A phenylalanine on a loop, next in sequence to a lysine, is the most distinctive residue of this site on an adhesin from Photorhabdus; the chain used here may be one domain of the protein. The binder is a small protein of three helices.

Target sequence: MLDQQAAKSNVVIDTNKVNYLFGRVTSGKHNTDRSTQMEQSMRRLGIPTDDKGAQYLMEHLSKVPKTQGNIVQVYTDKFGKYEVRESLLFGPSGKATKLETSFEIMPDGTRRFITTIPKEGKK
Starting binder sequence: MNRDVARIYERVLEKYGPRYARRFVRLYRRDLRESGGDDDFHKFMAAREAAYIVAEEEARRRR

Computed backbone of the complex, before any changes:
């Protein structure tokens, strides 16, 4: 099962992609809007927008593929196999946000982080 | 070249056809020139932005 393989697999996260999550990307309207949305979600949770907050988020994201039952989509194309997983990120505020996180499933079972999107419960 | 960029390009081509795929490439290259970034992260973000723009342009055309 994909969940059991993921529980034993490495997770790889490009730390530059975490900059996207803290309002630090300002190139292009859509990228900027997404970055701002995510930064606002982190602030609502009480997660700082510095290296400690980035580490907190990366630790959460590294655990996402290791949790069973959270896959909401799996797909394959000519470049590889991918999965989308759902998780709740809790912050020091006691509040939570739902994250939909995409990973590539590498041939050796490693999950490579691609993107995460906050779902704040809007339409 | 960049695997994530190539994947996004192929999705644009498959979903919107060759005219929009060419539009994607023009937007992508322009973004990289203007940003000055050349690492994998900046390439990925430029491809994401170009794909969003193409999707918006296609949606406006369809009604």
């Amino acid at each position: 099962m994909l969940d059991q393989q993921a529980a034993k697999s490495n997770v790889v996260i490009d730390t530059n992609k975490v900059n996207y999550l803290f309002g630090r990307v300002t190139s292009g309207k859509h990228n900027t809007d997404r970055s701002t949305q995510m930064e606002q979600s982190m602030r609502r949770l009480g997660i700082p927008t510095d290296d400690k907050g980035a580490q907190y988020l990366m630790e959460h994201l590294s655990k996402v593929p290791k949790t069973q039952g959270n896959i909401v989509q799996v797909y394959t194309d000519k470049f590889g196999k991918y999965e989308v997983r759902e998780s709740l990120l809790f912050g020091p505020s006691g509040k939570a946000t739902k994250l939909e996180t995409s990973f590539e499933i590498m041939p050796d079972g490693t999950r490579r982080f691609i993107t995460t999107i906050p779902k704040e419960g809007k339409k | 070249m960049n695997r994530d960029v190539a994947r996004i390009y192929e999705r644009v081509l498959e979903k919107y056809g060759p005219r929009y795929a060419r539009r994607f490439v023009r937007l992508y290259r322009r973004d990289l020139r203007e940003s000055g970034g050349d690492d994998d992260f900046h390439k990925f973000m430029a491809a994401r932005e170009a794909a969003y723009i193409v999707a918006e342009e296609e949606a406006r055309r369809r009604r």

The phenylalanine is F79 and its neighbor is K78. Around them, target strands carry Y75, D77, Y82, E104, R112 and I114. The rest of the site is helical surface, with N16, K17 and Y20 on one stretch and K29, H30, N31 and R34 on another, plus the loop residues D14 and V25 to G28. It is a mixed surface: aromatic rings, many positive charges, a few acids.

The structures are models, and every verdict on binding comes from a score computed on a predicted interface, not from a measurement. The starting binder has no modelled pose that can be trusted, so its contacts can't be read.

Mutant 1 is R3→K/R48→E/A51→V/Y52→G. Position 3 is on binder helix 1, the others on helix 3, and what the old residues touch is unknown. The modelled interface improves, and this becomes the current lead. K3 now lies against target F79 and forms a salt bridge with E104, though R112, of like charge, is close. E48 pairs with R34 through both a salt bridge and a backbone hydrogen bond. G52 only grazes H30, and V51 touches nothing lasting. Opposite charges at E104 and R34 probably help, but the changes came together.

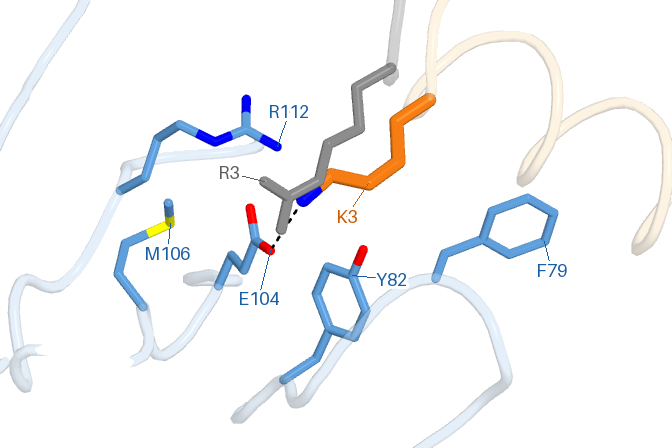
R3→K near target residues F79, Y82, E104, M106 and R112, with the old side chain in gray, the new one in orange and the target in blue. Each close-up shows one of several predicted models, with close polar atoms joined by dashes; the description keeps to bonds found in a majority of the models.

Mutant 2 is D4→A/E10→D/F41→L/E56→R. In the current lead, D4 forms a salt bridge with R112, E10 lies along K78 and F79 and pairs with the lysine's charge, F41 covers N16, K17 and Y20, and E56 hydrogen-bonds to H30. The modelled interface deteriorates sharply, and the lead stands. No trustworthy pose remains, so there are no new contacts to read. One likely factor is that alanine has no charge to offer R112, but the four changes can't be separated.

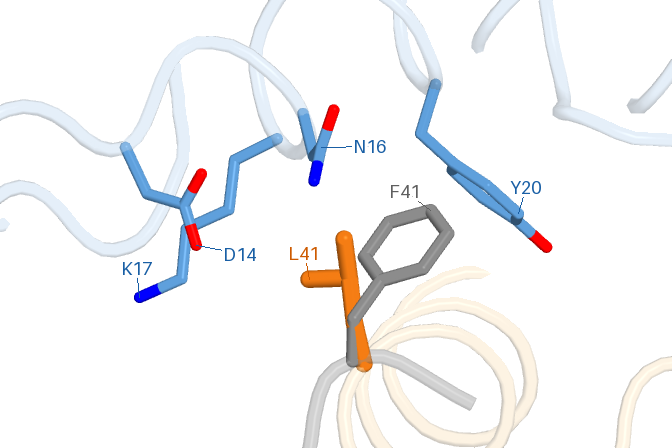
F41→L near target residues D14, N16, K17 and Y20.

Mutant 3 is E49→T/I53→N, both on helix 3. E49 rests on G28 and H30, and its side chain hydrogen-bonds to the backbone of K29, H30 and N31; I53 makes only slight contact with H30. The modelled interface deteriorates, and the lead is unchanged. The pose can't be trusted here either. Threonine is shorter than glutamate and uncharged, so it probably can't replace those hydrogen bonds, though I53→N may share the blame.

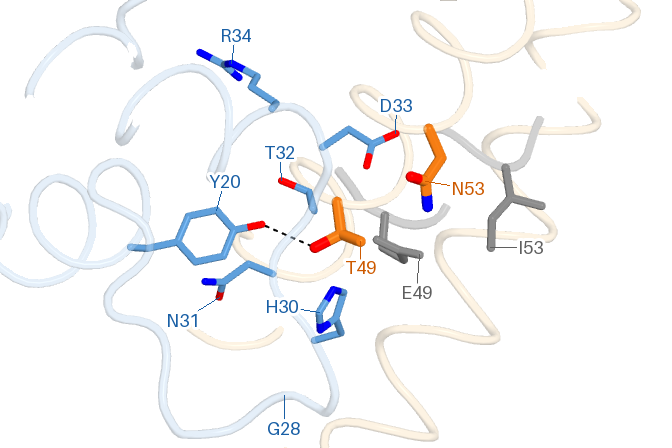
E49→T and I53→N near target residues Y20, G28, H30, N31, T32, D33 and R34.

Mutant 4 is E10→D/E48→L/G52→E. E10 contacts K78 and F79 and holds a salt bridge with K78, E48 pairs with R34, and G52 just reaches H30. The modelled interface deteriorates again, and the lead is kept. With no dependable pose, the new side chains can't be placed. Leucine can't form a salt bridge with R34, which may be part of the loss.

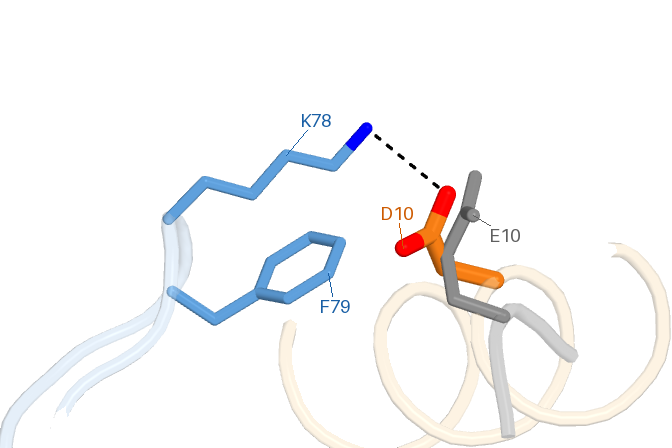
E10→D near target residues K78 and F79.

Mutant 5 is E10→M/D31→S/H42→W. E10 has the contacts just described, while D31 on helix 2 and H42 on helix 3 have no lasting contact with the target. The modelled interface improves greatly, and this is the new current lead. M10 still lies against K78 and F79, without the salt bridge. W42 now covers V25, and the neighboring F41 reaches V25 as well. S31 remains free of the target. A large nonpolar ring over a nonpolar valine is a plausible reason, though E10→M could contribute too.

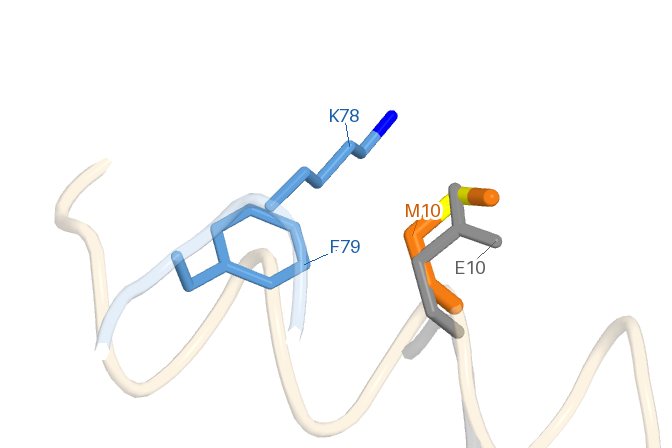
E10→M near target residues K78 and F79.

Mutant 6 is I8→E/K43→Q, on helices 1 and 3. Neither old residue has a lasting contact with the target. The modelled interface improves greatly once more, and the lead passes to this mutant. E8 and Q43 don't touch the target either. Elsewhere, K3 gains a hydrogen bond to the backbone of F79, and F44 comes to rest on Y20. The contacts don't show how two changes away from the target would bring this about.

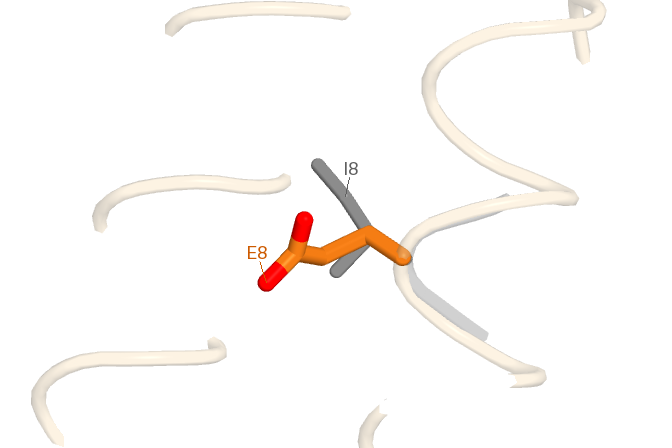
I8→E, with no target residue close enough to be drawn.

Mutant 7 is D4→Q/M10→L/W42→L/F44→D. In the current lead, D4 pairs with R112, M10 rests on F79, W42 covers V25, and F44 lies against K17 and Y20. The modelled interface deteriorates sharply, and the lead stays. The pose is no longer reliable, so nothing can be said of the new contacts. Aspartate lacks the aromatic surface that F44 offers Y20, a likely factor among several.

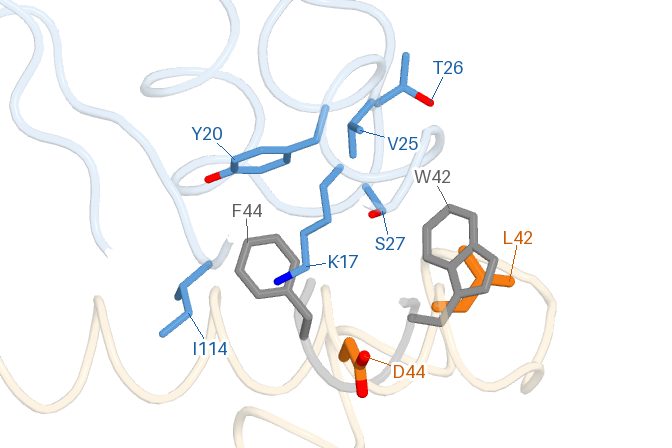
F44→D and W42→L near target residues K17, Y20, V25, T26, S27 and I114.

Mutant 8 is E8→I/W42→H/E48→W/G52→Y. E8 is free of the target, W42 covers V25, and E48 and G52 make backbone hydrogen bonds to R34 and H30. The modelled interface deteriorates sharply, leaving the lead in place. The whole pose shifts: I8 meets T115, W48 lies on Y20, L21 and M38, and Y52 reaches Q37, while H42 touches nothing lasting. A6 and R7 leave F79, and K3 loses its hydrogen bond there. The bulk added at positions 48 and 52 probably doesn't fit the earlier pose.

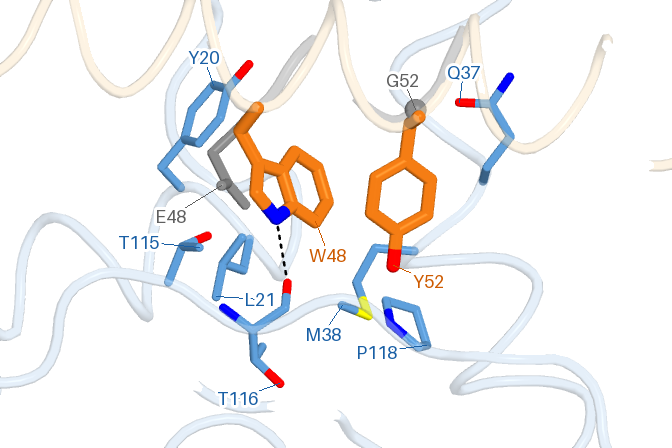
E48→W and G52→Y near target residues Y20, L21, Q37, M38, T115, T116 and P118, with the old binder laid onto the new pose.

Mutant 9 is R7→Y/F44→D/I53→E. R7 hydrogen-bonds to Y75, forms a salt bridge with D77 and lies against F79 and Y82; F44 rests on K17 and Y20, and I53 on H30. The modelled interface deteriorates sharply, and the lead holds. The pose shifts again. Y7 contacts Y75, Y82, S102 and I114, D44 forms a salt bridge with K17 but leaves Y20, and E53 stays on H30. M10 no longer reaches F79. Tyrosine is uncharged, so the pairing with D77 is gone, a probable part of the cost.

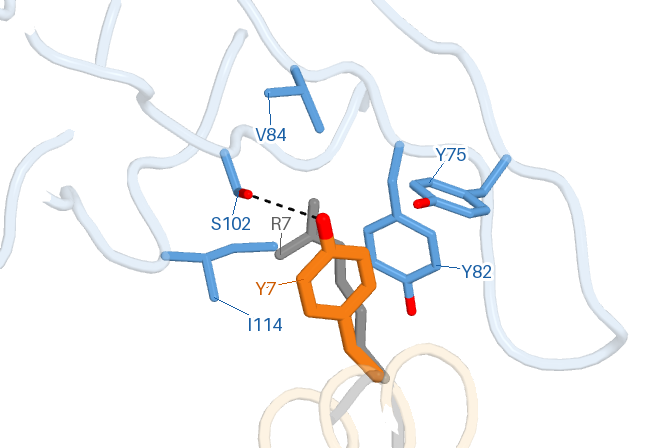
R7→Y near target residues Y75, Y82, V84, S102 and I114, with the old binder laid onto the new pose.

Mutant 10 is S35→H/E48→H/I53→T. S35, on the loop after helix 2, just touches S27; E48 makes its backbone hydrogen bond to R34, and I53 rests on H30. The modelled interface deteriorates sharply, and the lead remains. H35 actually gains a hydrogen bond to S27. H48, however, only skims N31, and T53 has little hold on H30. Threonine is smaller and less nonpolar than isoleucine, which may explain the weaker contact at H30, but hardly the full size of the drop.

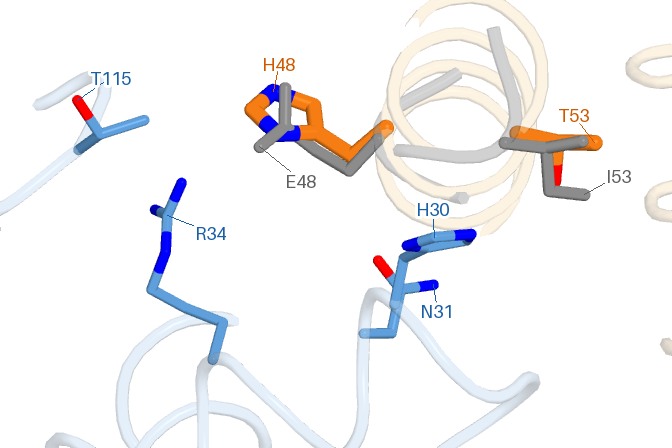
E48→H and I53→T near target residues H30, N31, R34 and T115.

Mutant 11 is W42→H/F44→M/E49→L. W42 covers V25, F44 lies on K17 and Y20, and E49 hydrogen-bonds to the backbone of K29, H30 and N31. The modelled interface deteriorates sharply, with no change of lead. The model gives no pose worth reading. Leucine's side chain can't form hydrogen bonds, so losing those of E49 is one likely cause, with the two lost aromatic side chains as others.

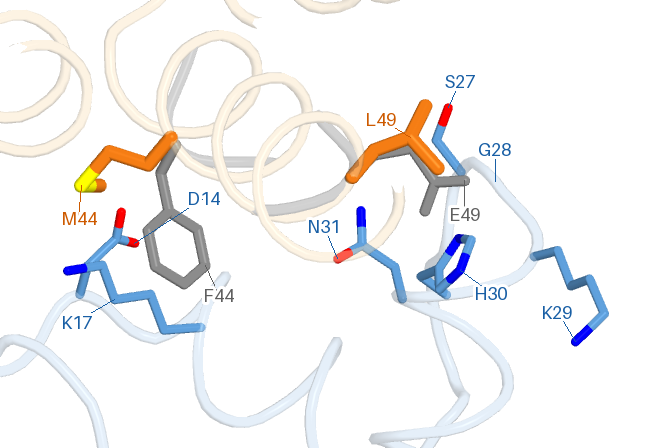
E49→L and F44→M near target residues D14, K17, S27, G28, K29, H30 and N31, with the variant laid onto the earlier design's pose.

Mutant 12 is K3→R/E34→Y/I53→E. K3 hydrogen-bonds to the backbone of F79, lies against its ring and pairs with E104; E34 on helix 2 brushes S27, and I53 rests on H30. The modelled interface deteriorates, and the lead is retained. R3 keeps the hydrogen bond and the salt bridge but rests on E104 instead of F79. Y34 finds no lasting contact, and E53 only grazes H30. Elsewhere, R7 loses both F79 and its salt bridge with D77, and that lost charge pair is a likely contributor.

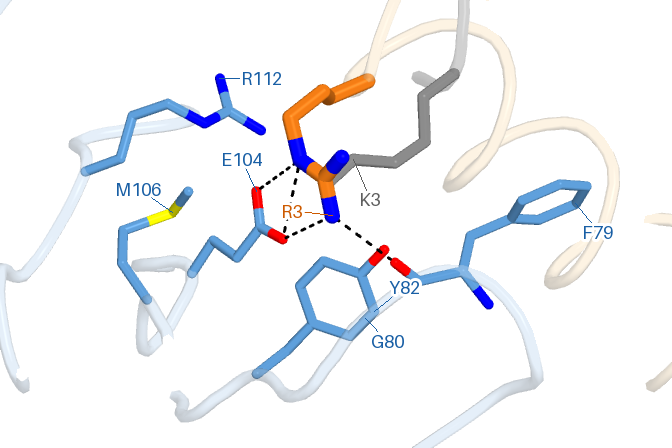
K3→R near target residues F79, G80, Y82, E104, M106 and R112.

Mutant 13 is K3→R/W42→H. K3 has the same contacts with F79 and E104 as before, and W42 covers V25. The modelled interface deteriorates sharply, and the lead is untouched. R3 reproduces all of the lysine's contacts. H42 has no lasting contact, and the neighboring F41 lets go of Y20 and V25. Histidine's ring is smaller and more polar than tryptophan's, so it probably suits V25 less well. The contacts point to position 42, but don't prove it.

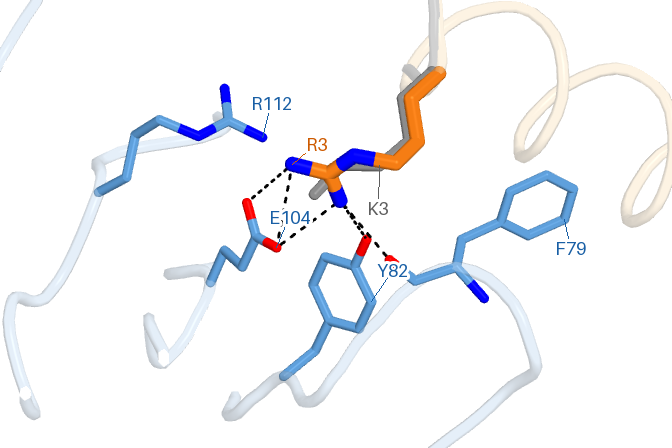
K3→R near target residues F79, Y82, E104 and R112.

Mutant 14 is A6→K/F41→L. A6 sits against F79, and F41 spans N16, K17, Y20 and V25. The modelled interface deteriorates sharply, so the lead carries on. K6 still touches F79. L41 keeps N16 and K17 but loses Y20 and V25, even as M45 moves onto V25 and E48 regains a salt bridge with R34. Leucine is smaller and not aromatic, which probably explains the lost cover, though A6→K may also matter.

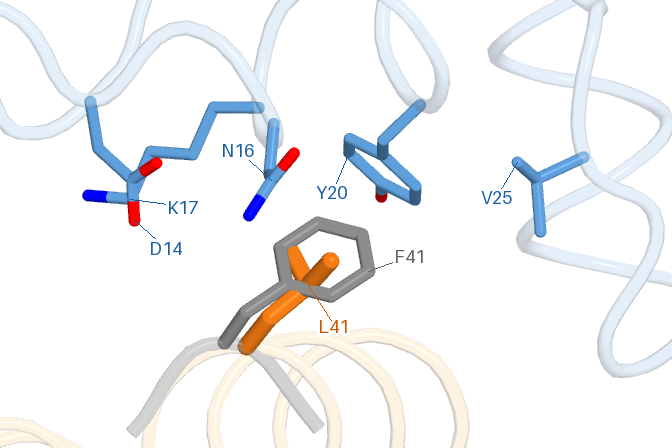
F41→L near target residues D14, N16, K17, Y20 and V25.

Mutant 15 is A6→Y/R7→F/M10→Y/E56→S. A6 and M10 rest on F79, R7 bonds to Y75 and D77 and lies on F79 and Y82, and E56 hydrogen-bonds to H30. The modelled interface deteriorates, and the lead stays put. Y6 keeps F79, but Y10 moves to D77. F7 lies among Y75, Y82, S102 and I114, and S56 only grazes H30. Phenylalanine can't pair with D77's charge, a likely part of the loss.

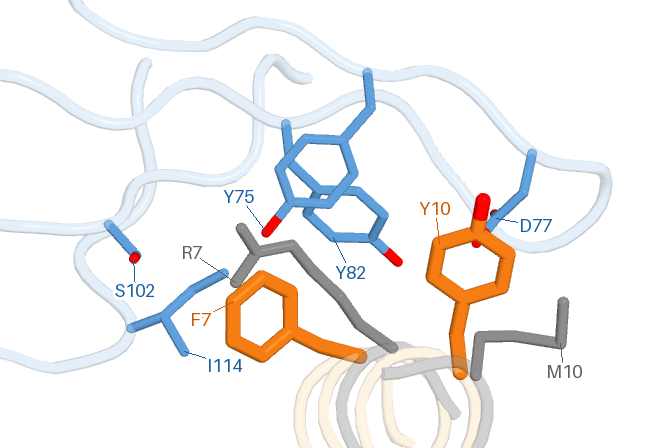
R7→F and M10→Y near target residues Y75, D77, Y82, S102 and I114, with the old binder laid onto the new pose.

Mutant 16 is A6→V/E34→D/E48→A/E49→R. A6 rests on F79, E34 brushes S27, E48 makes its backbone hydrogen bond to R34, and E49 hydrogen-bonds to the backbone of K29, H30 and N31. The modelled interface deteriorates sharply, and the lead is not replaced. No pose can be relied on. E49→R swaps a negative charge for a positive one beside K29 and R34, which is probably unfavorable, but the other changes can't be excluded.

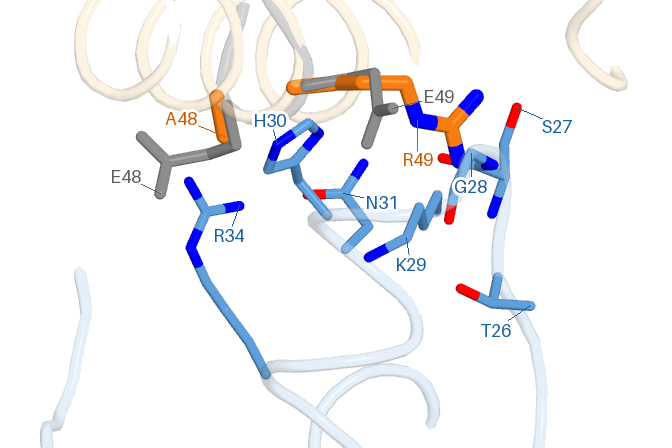
E49→R and E48→A near target residues T26, S27, G28, K29, H30, N31 and R34, with the variant laid onto the earlier design's pose.

The best design overall is therefore mutant 6, which carries the changes of mutants 1, 5 and 6. Its modelled interface is far better than the starting binder's, and its pose is predicted with confidence.

Final binder sequence: MNKDVAREYMRVLEKYGPRYARRFVRLYRRSLRESGGDDDFWQFMAAEEAVGIVAEEEARRRR

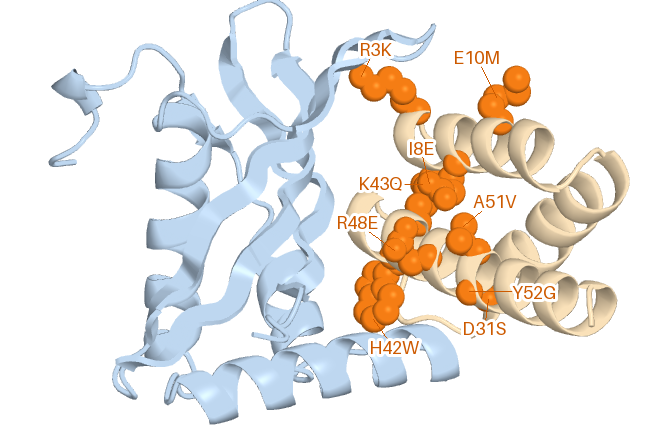
The whole final complex, with the target in pale blue, the binder in pale orange and the side chains that differ from the start as orange spheres.

What this target wants, as far as the predictions show, is a binder that meets two different surfaces. Around F79, helix 1 does the work. The predictions favor a positive side chain at position 3 for E104, where arginine keeps most or all of lysine's contacts; an acid at position 4 for R112; arginine at position 7 for D77 and Y75; and methionine at position 10 against F79. Position 6 is small and close to F79, and every larger residue tried there comes in a mutant that does worse.

On the helical side, helix 3 carries the interface. The predictions favor aromatic residues at positions 41, 42 and 44, over N16, K17, Y20 and V25, and glutamate at position 49, whose side chain bonds to the backbone from K29 to N31. Isoleucine at position 53 and glutamate at position 56 both serve H30, while M45 fills in among Y20, T26, S27 and N31. Glutamate at 48 and glycine at 52 sit where the backbone itself bonds to R34 and H30.

The things to avoid are leucine or histidine at 42, leucine at 41, aspartate or methionine at 44, an uncharged ring at 7, and the loss of the acid at 49. Each appears only in mutants that do worse, but always alongside other changes, so these are strong suspicions, not isolated effects. The gain from I8→E/K43→Q is a reminder that changes away from the target can matter for reasons the contacts don't reveal.